The starting design was a nanobody set against the strands and an adjoining loop of its target, a DUF59 domain-containing protein from Thermoprotei. Structures and outcomes alike were computed, so every statement about binding is a prediction from a modelled interface. Residues are numbered sequentially along each chain, without an antibody numbering scheme.

Target sequence: MASLINEAIELYNRFRAPEAKAKLVKIERDKVYVLFEGTFCETCGINDWVEDFKYVLEDLNAKAELEGILEPADGSEHVRIGIFKIKS

Starting nanobody: QVQLQESGGGLVQAGGSLRLSCAASRSIENVFTENWYRQPPGMQRELVATINDNGNADYADSVKGRFTISRDRARNTVYLQMNSLKPEDTGVYYCNALEVDDDGEKFTSYWGQGTQVTVSS

Structure prediction before any mutation:
Amino acid sequence: MASLINEAIELYNRFRAPEAKAKLVKIERDKVYVLFEGTFCETCGINDWVEDFKYVLEDLNAKAELEGILEPADGSEHVRIGIFKIKS
Amino acid sequence: QVQLQESGGGLVQAGGSLRLSCAASRSIENVFTENWYRQPPGMQRELVATINDNGNADYADSVKGRFTISRDRARNTVYLQMNSLKPEDTGVYYCNALEVDDDGEKFTSYWGQGTQVTVSS
């Protein structure tokens, strides 16, 4: 699990930084929490940048669902945490 | 609201060691991760070390093998042991904690005020 997630993060960052950069927060059983930070695209929703991580996982032959997005309490538009469930 | 306070910075010669402490004003019950960042002169803040809620740690490549993050839950304190220091390690070091609220919908990021580390050649 961890090596798959680290590879996905590296791929995400290679092709999305500096507009969005991913960092692993934690893995809890089949759930993965990833922090996304950036200016994001002005014409794209922030949530689309978070969901792109699911598609990076699919490119690595993993099945994943985006279960939710945590928002910062201060209302910032520069950071999100995505919650991904990895299916076996 | 949690307040984080760093201490332990200072001037040290290359090859030396420092131990940074980050004390929290109370326990953080829903913490995801606790982190150390640094800001070198004239550069952006960068992640140095992470420790998650189950105790697993990760490090930037530039400090791997030289720095160790650890946590003392009884003292609400996170440490960064910095060995074999280099002039490139000079910067302001900030501690950071991420906490999720009770309903799991929002998170809060707490930052300390920073402590200066200067490594002379």
């Amino acid at each position: 699990m961890a090596s798959l997630i680290n590879e996905a993060i590296e791929l995400y960052n290679r092709f999305r930084a500096p507009e969005a950069k991913a960092k692993l927060v934690k893995i809890e059983r089949d759930k993965v929490y990833v922090l996304f930070e950036g200016t994001f695209c002005e014409t794209c929703g922030i949530n689309d940048w978070v969901e792109d991580f699911k598609y990076v996982l699919e490119d690595l032959n993993a099945k994943a669902e985006l279960e939710g997005i945590l928002e910062p309490a201060d209302g910032s538009e520069h950071v999100r945490i995505g919650i991904f469930k990895i299916k076996s | 609201q949690v307040q984080l306070q760093e201490s332990g910075g200072g001037l040290v010669q290359a090859g030396g060691s420092l131990r940074l402490s980050c004390a929290a004003s109370r326990s953080i019950e829903n913490v995801f991760t606790e982190n150390w960042y640094r800001q070198p002169p004239g550069m952006q803040r960068e992640l140095v070390a992470t420790i998650n809620d189950n105790g697993n740690a990760d490090y930037a490549d530039s400090v791997k093998g030289r720095f160790t993050i650890s946590r003392d839950r009884a003292r609400n304190t996170v440490y960064l042991q910095m060995n074999s220091l280099k002039p490139e390690d000079t910067g302001v070091y900030y501690c950071n904690a991420l906490e999720v609220d009770d309903d799991g919908e929002k998170f809060t990021s707490y930052w300390g005020q920073g402590t200066q580390v200067t490594v002379s050649s």

In CDR1, the binder's F32 rested against target residues V25, K26, Y33, L70 and I81, and its N35 hydrogen-bonded to the target's K23, which framework residue L47 also touched. In CDR2, D53 formed a salt bridge with the target's K26. In CDR3, E105 made a backbone hydrogen bond with the target's E71, K106 lay against the target's A73, and F107 sat among target residues L70, E71, P72, V79, R80 and I81, pairing its backbone with E71 and A73. Each design was made from the best design so far and compared with it. All mutations were in the binder.

After D53E, in CDR2, predicted affinity stood level with that of the starting design. Glutamate kept the negative charge that had paired with the target's K26, which may explain the tolerance, although the variant could not be placed reliably enough to show a salt bridge. Aspartate stayed.

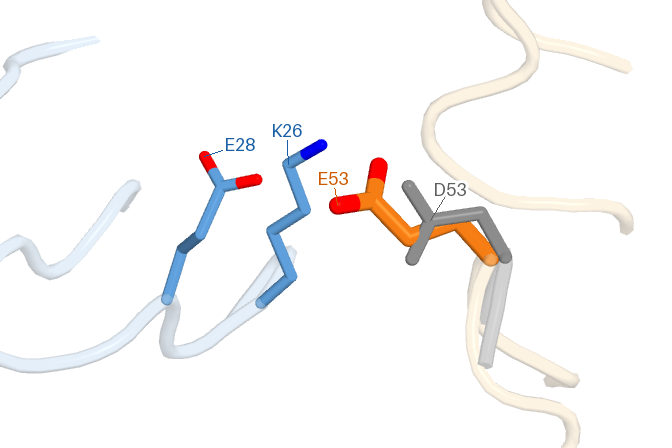
D53E laid onto the earlier design's pose, with the old side chain in gray, the new one in orange and target residues K26 and E28 in blue. In every panel, a dashed line is a polar contact in that particular model; the discussion ignores those that don't recur across predictions.

The V100I variant and the starting design were predicted to bind about the same. V100, in CDR3, had only grazed the target's L70, so an extra methylene probably mattered little. The new pose was uncertain, and valine was kept.

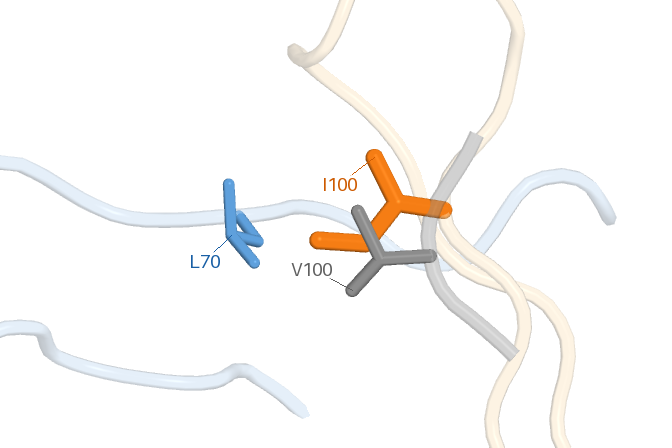
V100I beside target residue L70.

The T33S/D53L design was judged worse in predicted binding and was dropped. The binder's T33, in CDR1, had brushed the target's V25, while D53 had supplied the salt bridge to K26. Leucine cannot pair with a lysine's charge, a plausible cost, but two simultaneous changes and no dependable pose left the cause open.

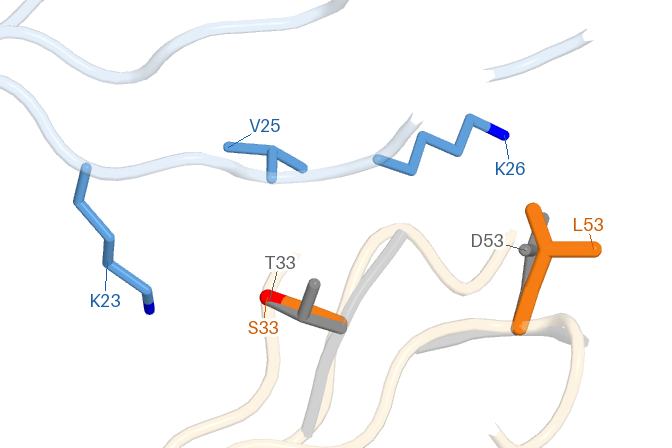
T33S/D53L laid onto the earlier pose, with target residues K23, V25 and K26.

With T50S, in CDR2, one would have expected binding about as tight as before. The threonine had made only glancing contact with the target's K23, so its methyl group presumably contributed little. The variant's placement was unresolved, and it was not adopted.

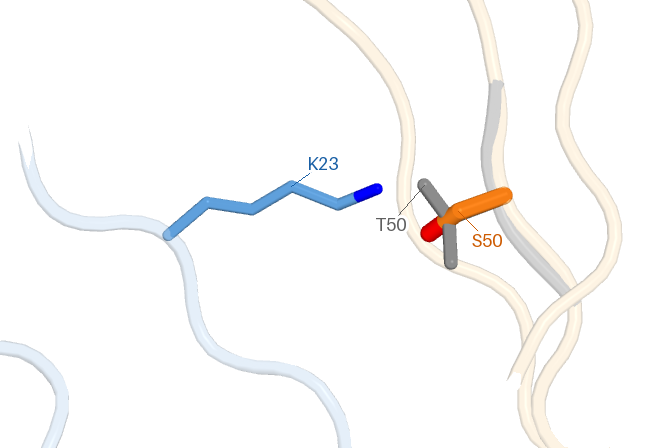
T50S laid onto the earlier pose, beside target residue K23.

Under F107V, recognition of the target was predicted to deteriorate. The CDR3 phenylalanine had spanned a broad patch that included the target's L70, P72, V79 and I81. No reliable pose emerged, but a short, branched valine seemed unlikely to cover the same surface.

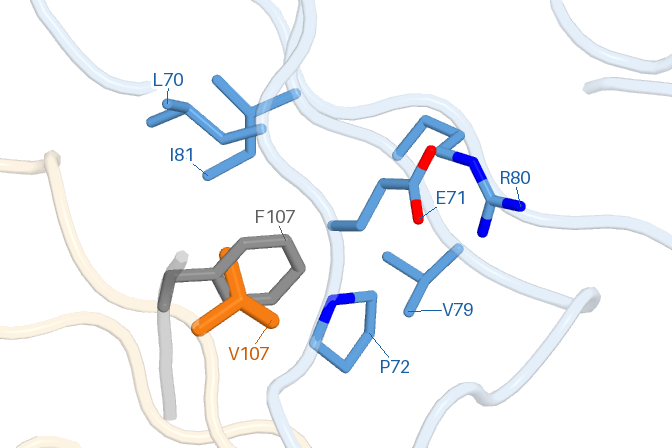
F107V among target residues L70, E71, P72, V79, R80 and I81.

The predicted effect of F107R on binding was a reduction. Arginine had the length that valine lacked, but it would have brought a positive charge to a largely nonpolar patch that also held the target's R80. This remained an inference, since the pose was unclear.

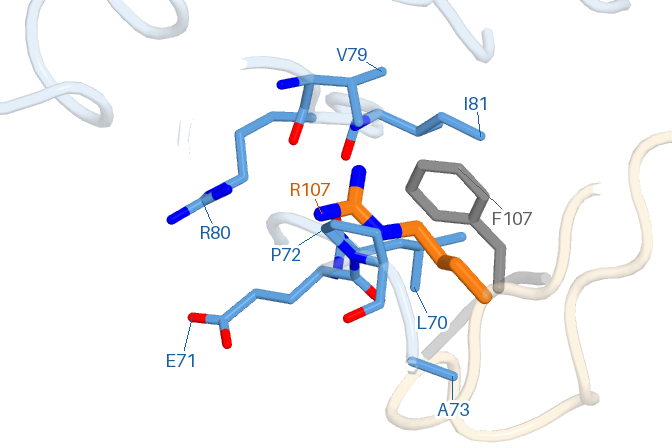
F107R laid onto the earlier pose, with target residues L70 to A73 and V79 to I81.

Modelled affinity after K106P/F107L fell below that of the starting design. K106 had lain against the target's A73, next to the backbone pairing made by F107. Proline could have distorted that stretch of CDR3, and leucine lacked the flat ring, but their effects could not be separated and no trustworthy pose was found. None of these changes at 106 or 107 was kept.

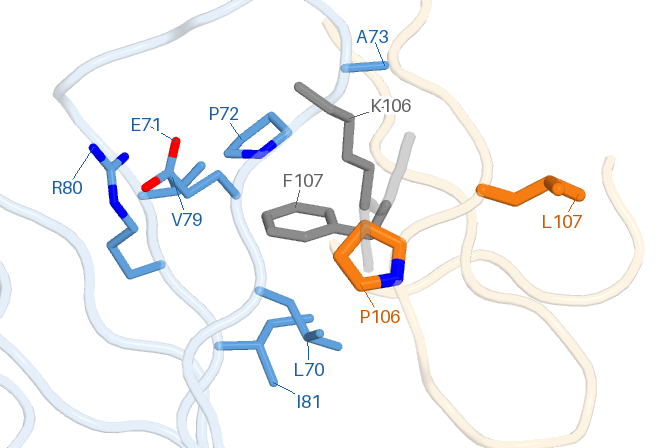
K106P/F107L with target residues L70 to A73 and V79 to I81.

The F32L/D58N variant was predicted to bind more tightly than the starting design, and it became the best design so far. Leucine at CDR1 position 32 kept the contacts with the target's V25, K26 and Y33 but no longer reached L70 or I81. CDR2 position 58 had no steady target contact before or after. A smaller hydrophobic side chain may have fitted more comfortably, or removing a charge may have helped, but the contacts did not explain the gain and neither mutation could be credited alone.

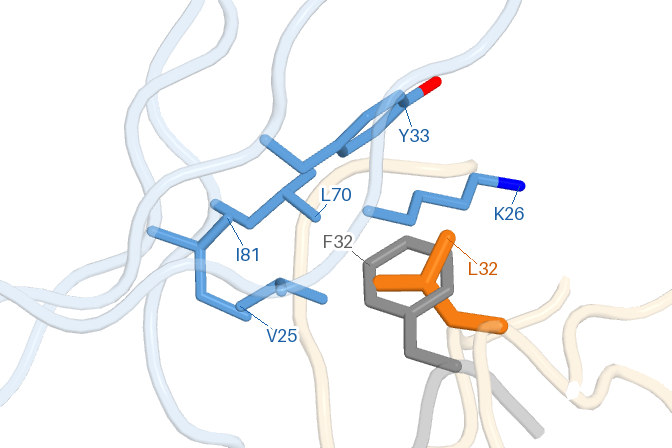
F32L with target residues V25, K26, Y33, L70 and I81.

The E105H design was judged equivalent to the best design so far in predicted binding. Histidine made the same backbone hydrogen bond with the target's E71 as glutamate had, suggesting that this CDR3 position worked through its main chain. Glutamate was retained.

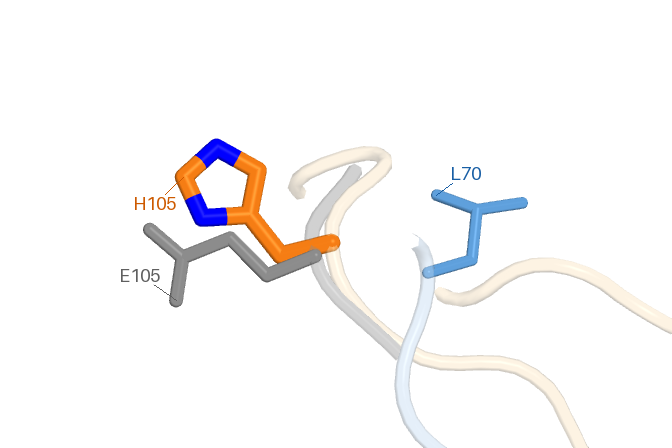
E105H near target residue L70.

The D53T/N54S variant was expected to bind more weakly and was set aside. In CDR2, D53 had bridged to the target's K26 while lying near the like charge of E28, which the binder's N54 touched lightly. Threonine removed both the attraction and the possible repulsion. The pose was uncertain and N54S may have contributed, but the result was consistent with a need for an acid at 53.

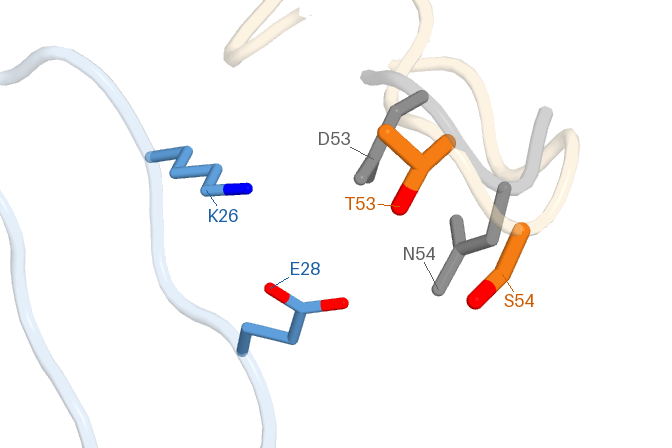
D53T/N54S with target residues K26 and E28.

With L32N/T108S, predicted recognition of the target worsened, and the pair was discarded. L32 had sat against the target's V25, K26 and Y33, whereas T108 in CDR3 had only skimmed A73. Putting a polar amide in place of leucine seemed the likelier cost, though neither change was isolated and the variant had no well-defined placement.

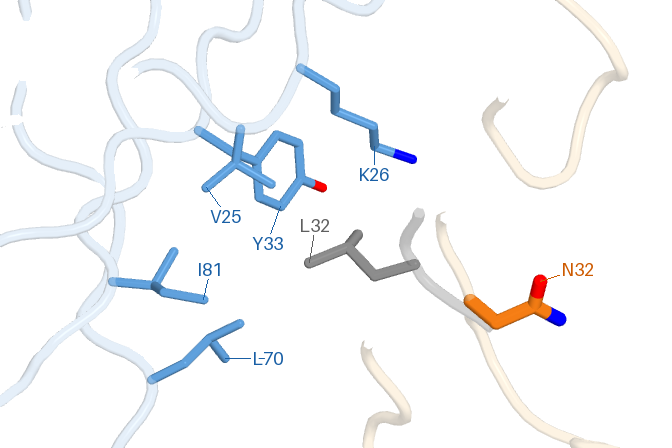
L32N laid onto the earlier pose, with target residues V25, K26, Y33, L70 and I81.

The modelled effect of F107Y was neutral. Tyrosine kept the backbone bonds to the target's E71 and A73 and the contacts with L70, E71, P72 and I81, but lost V79 and R80. Elsewhere, the binder's V100 settled against the target's L70, while its L98 left V25. Taken with the earlier substitutions, this suggested that the site favored an aromatic ring. Phenylalanine remained.

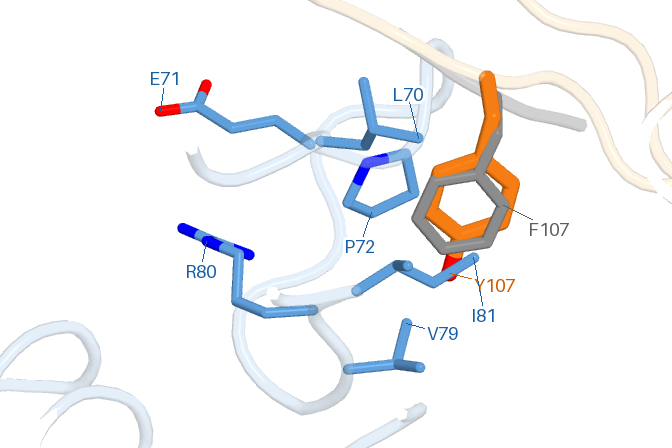
F107Y among target residues L70, E71, P72, V79, R80 and I81.

After T33S, predicted affinity stood above that of the best design so far, and the mutation was carried forward with F32L/D58N. In this background the binder's T33 had contacted the target's V25 and K26, and serine kept only V25. Losing the methyl group may have eased crowding, although the contacts alone did not account for the gain. The result also pointed to D53L as the liability in T33S/D53L, with the caveat that the backgrounds differed.

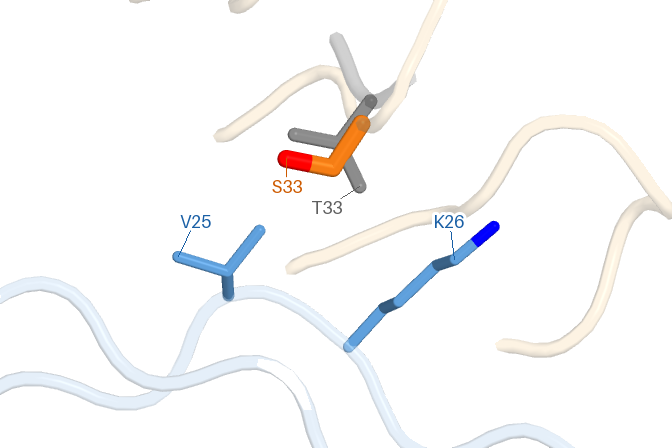
T33S with target residues V25 and K26.

The L32S variant was predicted to bind far more weakly than the new best design. Leucine had been lying against the target's V25 and Y33, and small, polar serine offered little to cover them. Although the pose was unresolved, this single mutation supported a need for hydrophobic bulk at 32. Leucine stayed.

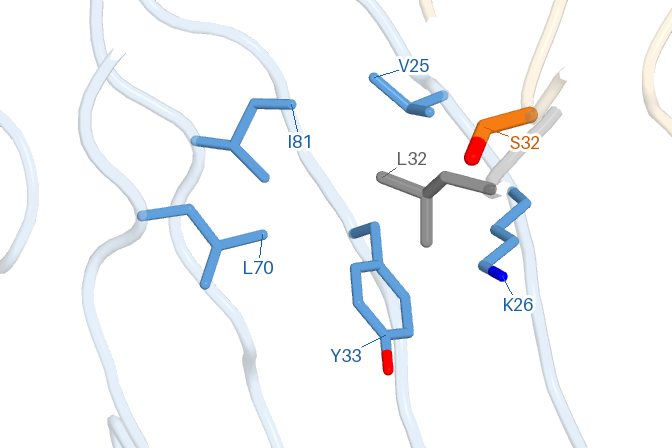
L32S with target residues V25, K26, Y33, L70 and I81.

Predicted binding of the K106R design was judged about equal to that of the best design so far. Arginine lay against the target's E71 and A73 just as lysine had, so one long, basic side chain apparently served as well as the other. Lysine was kept.

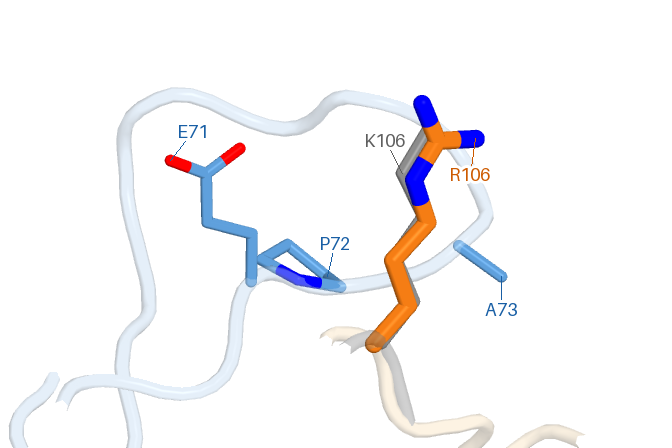
K106R with target residues E71, P72 and A73.

One would have expected L32E/L98M to bind far more weakly, and it was not kept. L32 had contacted the target's V25 and Y33, and L98 in CDR3 had contacted V25 and L35. A carboxylate on this nonpolar surface would be costly to strip of water, in line with the other polar replacements at 32. Methionine's share was unknown, and the variant could not be placed with confidence.

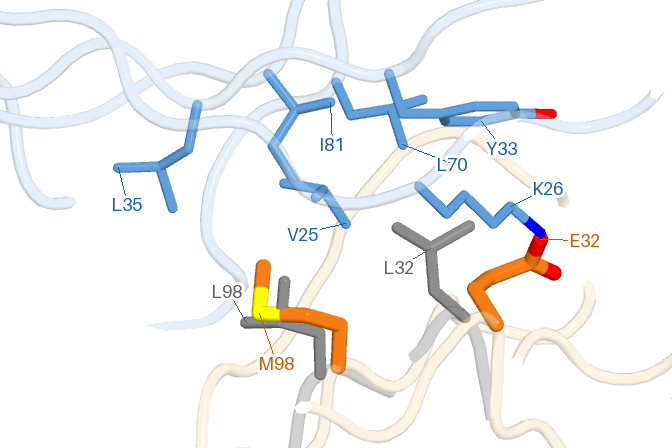
L32E/L98M with target residues V25, K26, Y33, L35, L70 and I81.

Under G104R, recognition was predicted to continue essentially unaltered. The CDR3 glycine had grazed the target's L70. Arginine brushed both L70 and Y33 of the target, and the binder's V100 gained firmer contact with L70. There seemed to be room for a large side chain but little to gain from it, and glycine remained.

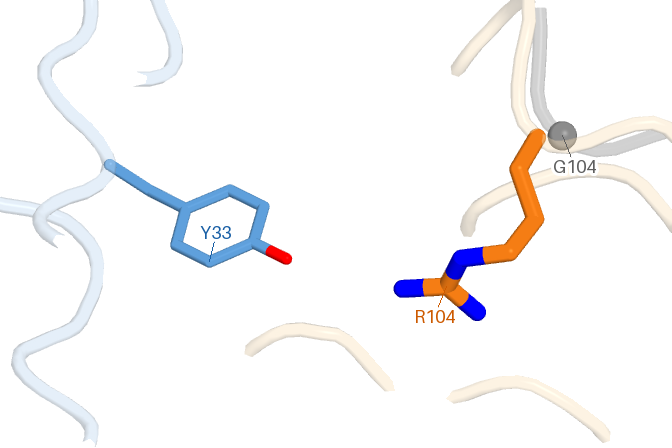
G104R near target residue Y33.

The computed effect of L98P was a reduction in binding, so leucine was retained. It had rested firmly on the target's V25 and L35, whereas proline made only faint contact with V25 and I81. Shorter reach probably weakened this hydrophobic contact, and proline may also have constrained the base of CDR3.

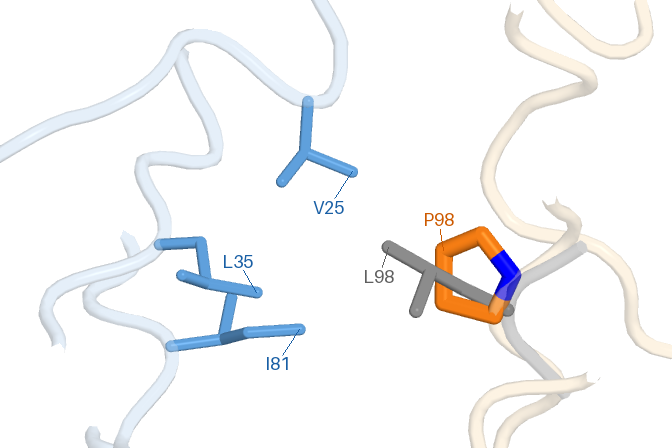
L98P with target residues V25, L35 and I81.

Predicted affinity after N52D rose above that of the best design so far, and the mutation was adopted. The CDR2 asparagine had contacted the target's K26 and hydrogen-bonded to the backbone of I27. Aspartate kept the K26 contact and lost the hydrogen bond. Extra negative charge near the lysine may have outweighed that loss, although the model showed no salt bridge from D52.

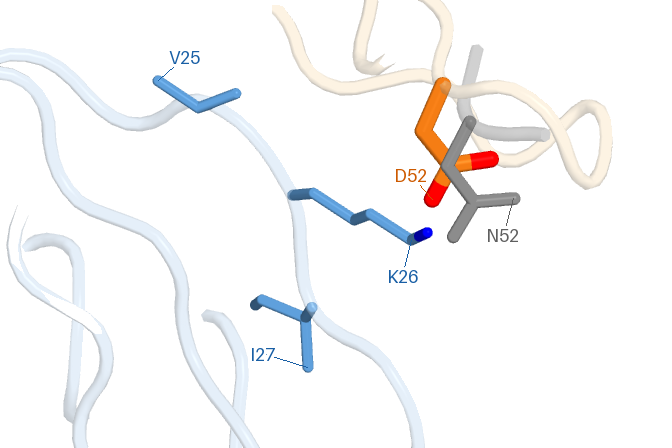
N52D with target residues V25, K26 and I27.

The best design overall was F32L/T33S/N52D/D58N, predicted to bind far better than the starting nanobody. Its interface was modelled with moderate confidence, and in it the binder's N58 touched the target's L24 and framework residue Y37 met K23.

Final nanobody: QVQLQESGGGLVQAGGSLRLSCAASRSIENVLSENWYRQPPGMQRELVATIDDNGNANYADSVKGRFTISRDRARNTVYLQMNSLKPEDTGVYYCNALEVDDDGEKFTSYWGQGTQVTVSS

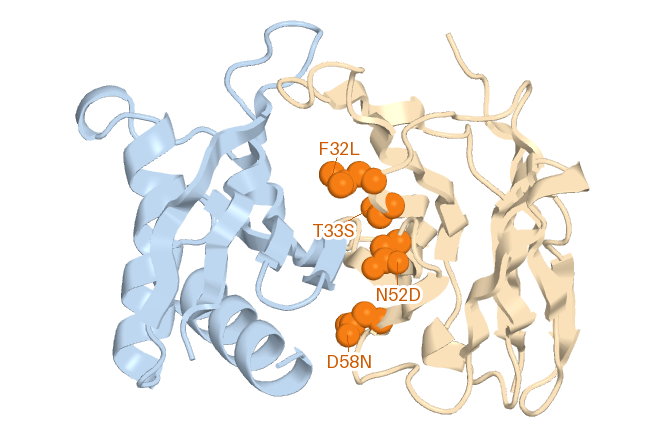
The whole final complex, with the target in pale blue, the binder in pale orange and the side chains that differ from the start as orange spheres.

For this target, the predictions favored an aromatic ring at binder position 107, over the target's L70, P72 and I81, with CDR3 backbone bonds to E71 and A73. They favored hydrophobic side chains on the target's V25, Y33 and L35, supplied by leucines at binder positions 32 and 98, with a small serine at 33. Beside the target's K26 they favored acids, aspartate at 52 and aspartate or glutamate at 53. The substitutions tried at 50, 100, 104 and 105, and arginine at 106, made little predicted difference. The changes to avoid were polar or charged residues at 32, nonaromatic residues at 107, proline at 98 and, on less direct evidence, loss of the negative charge at 53.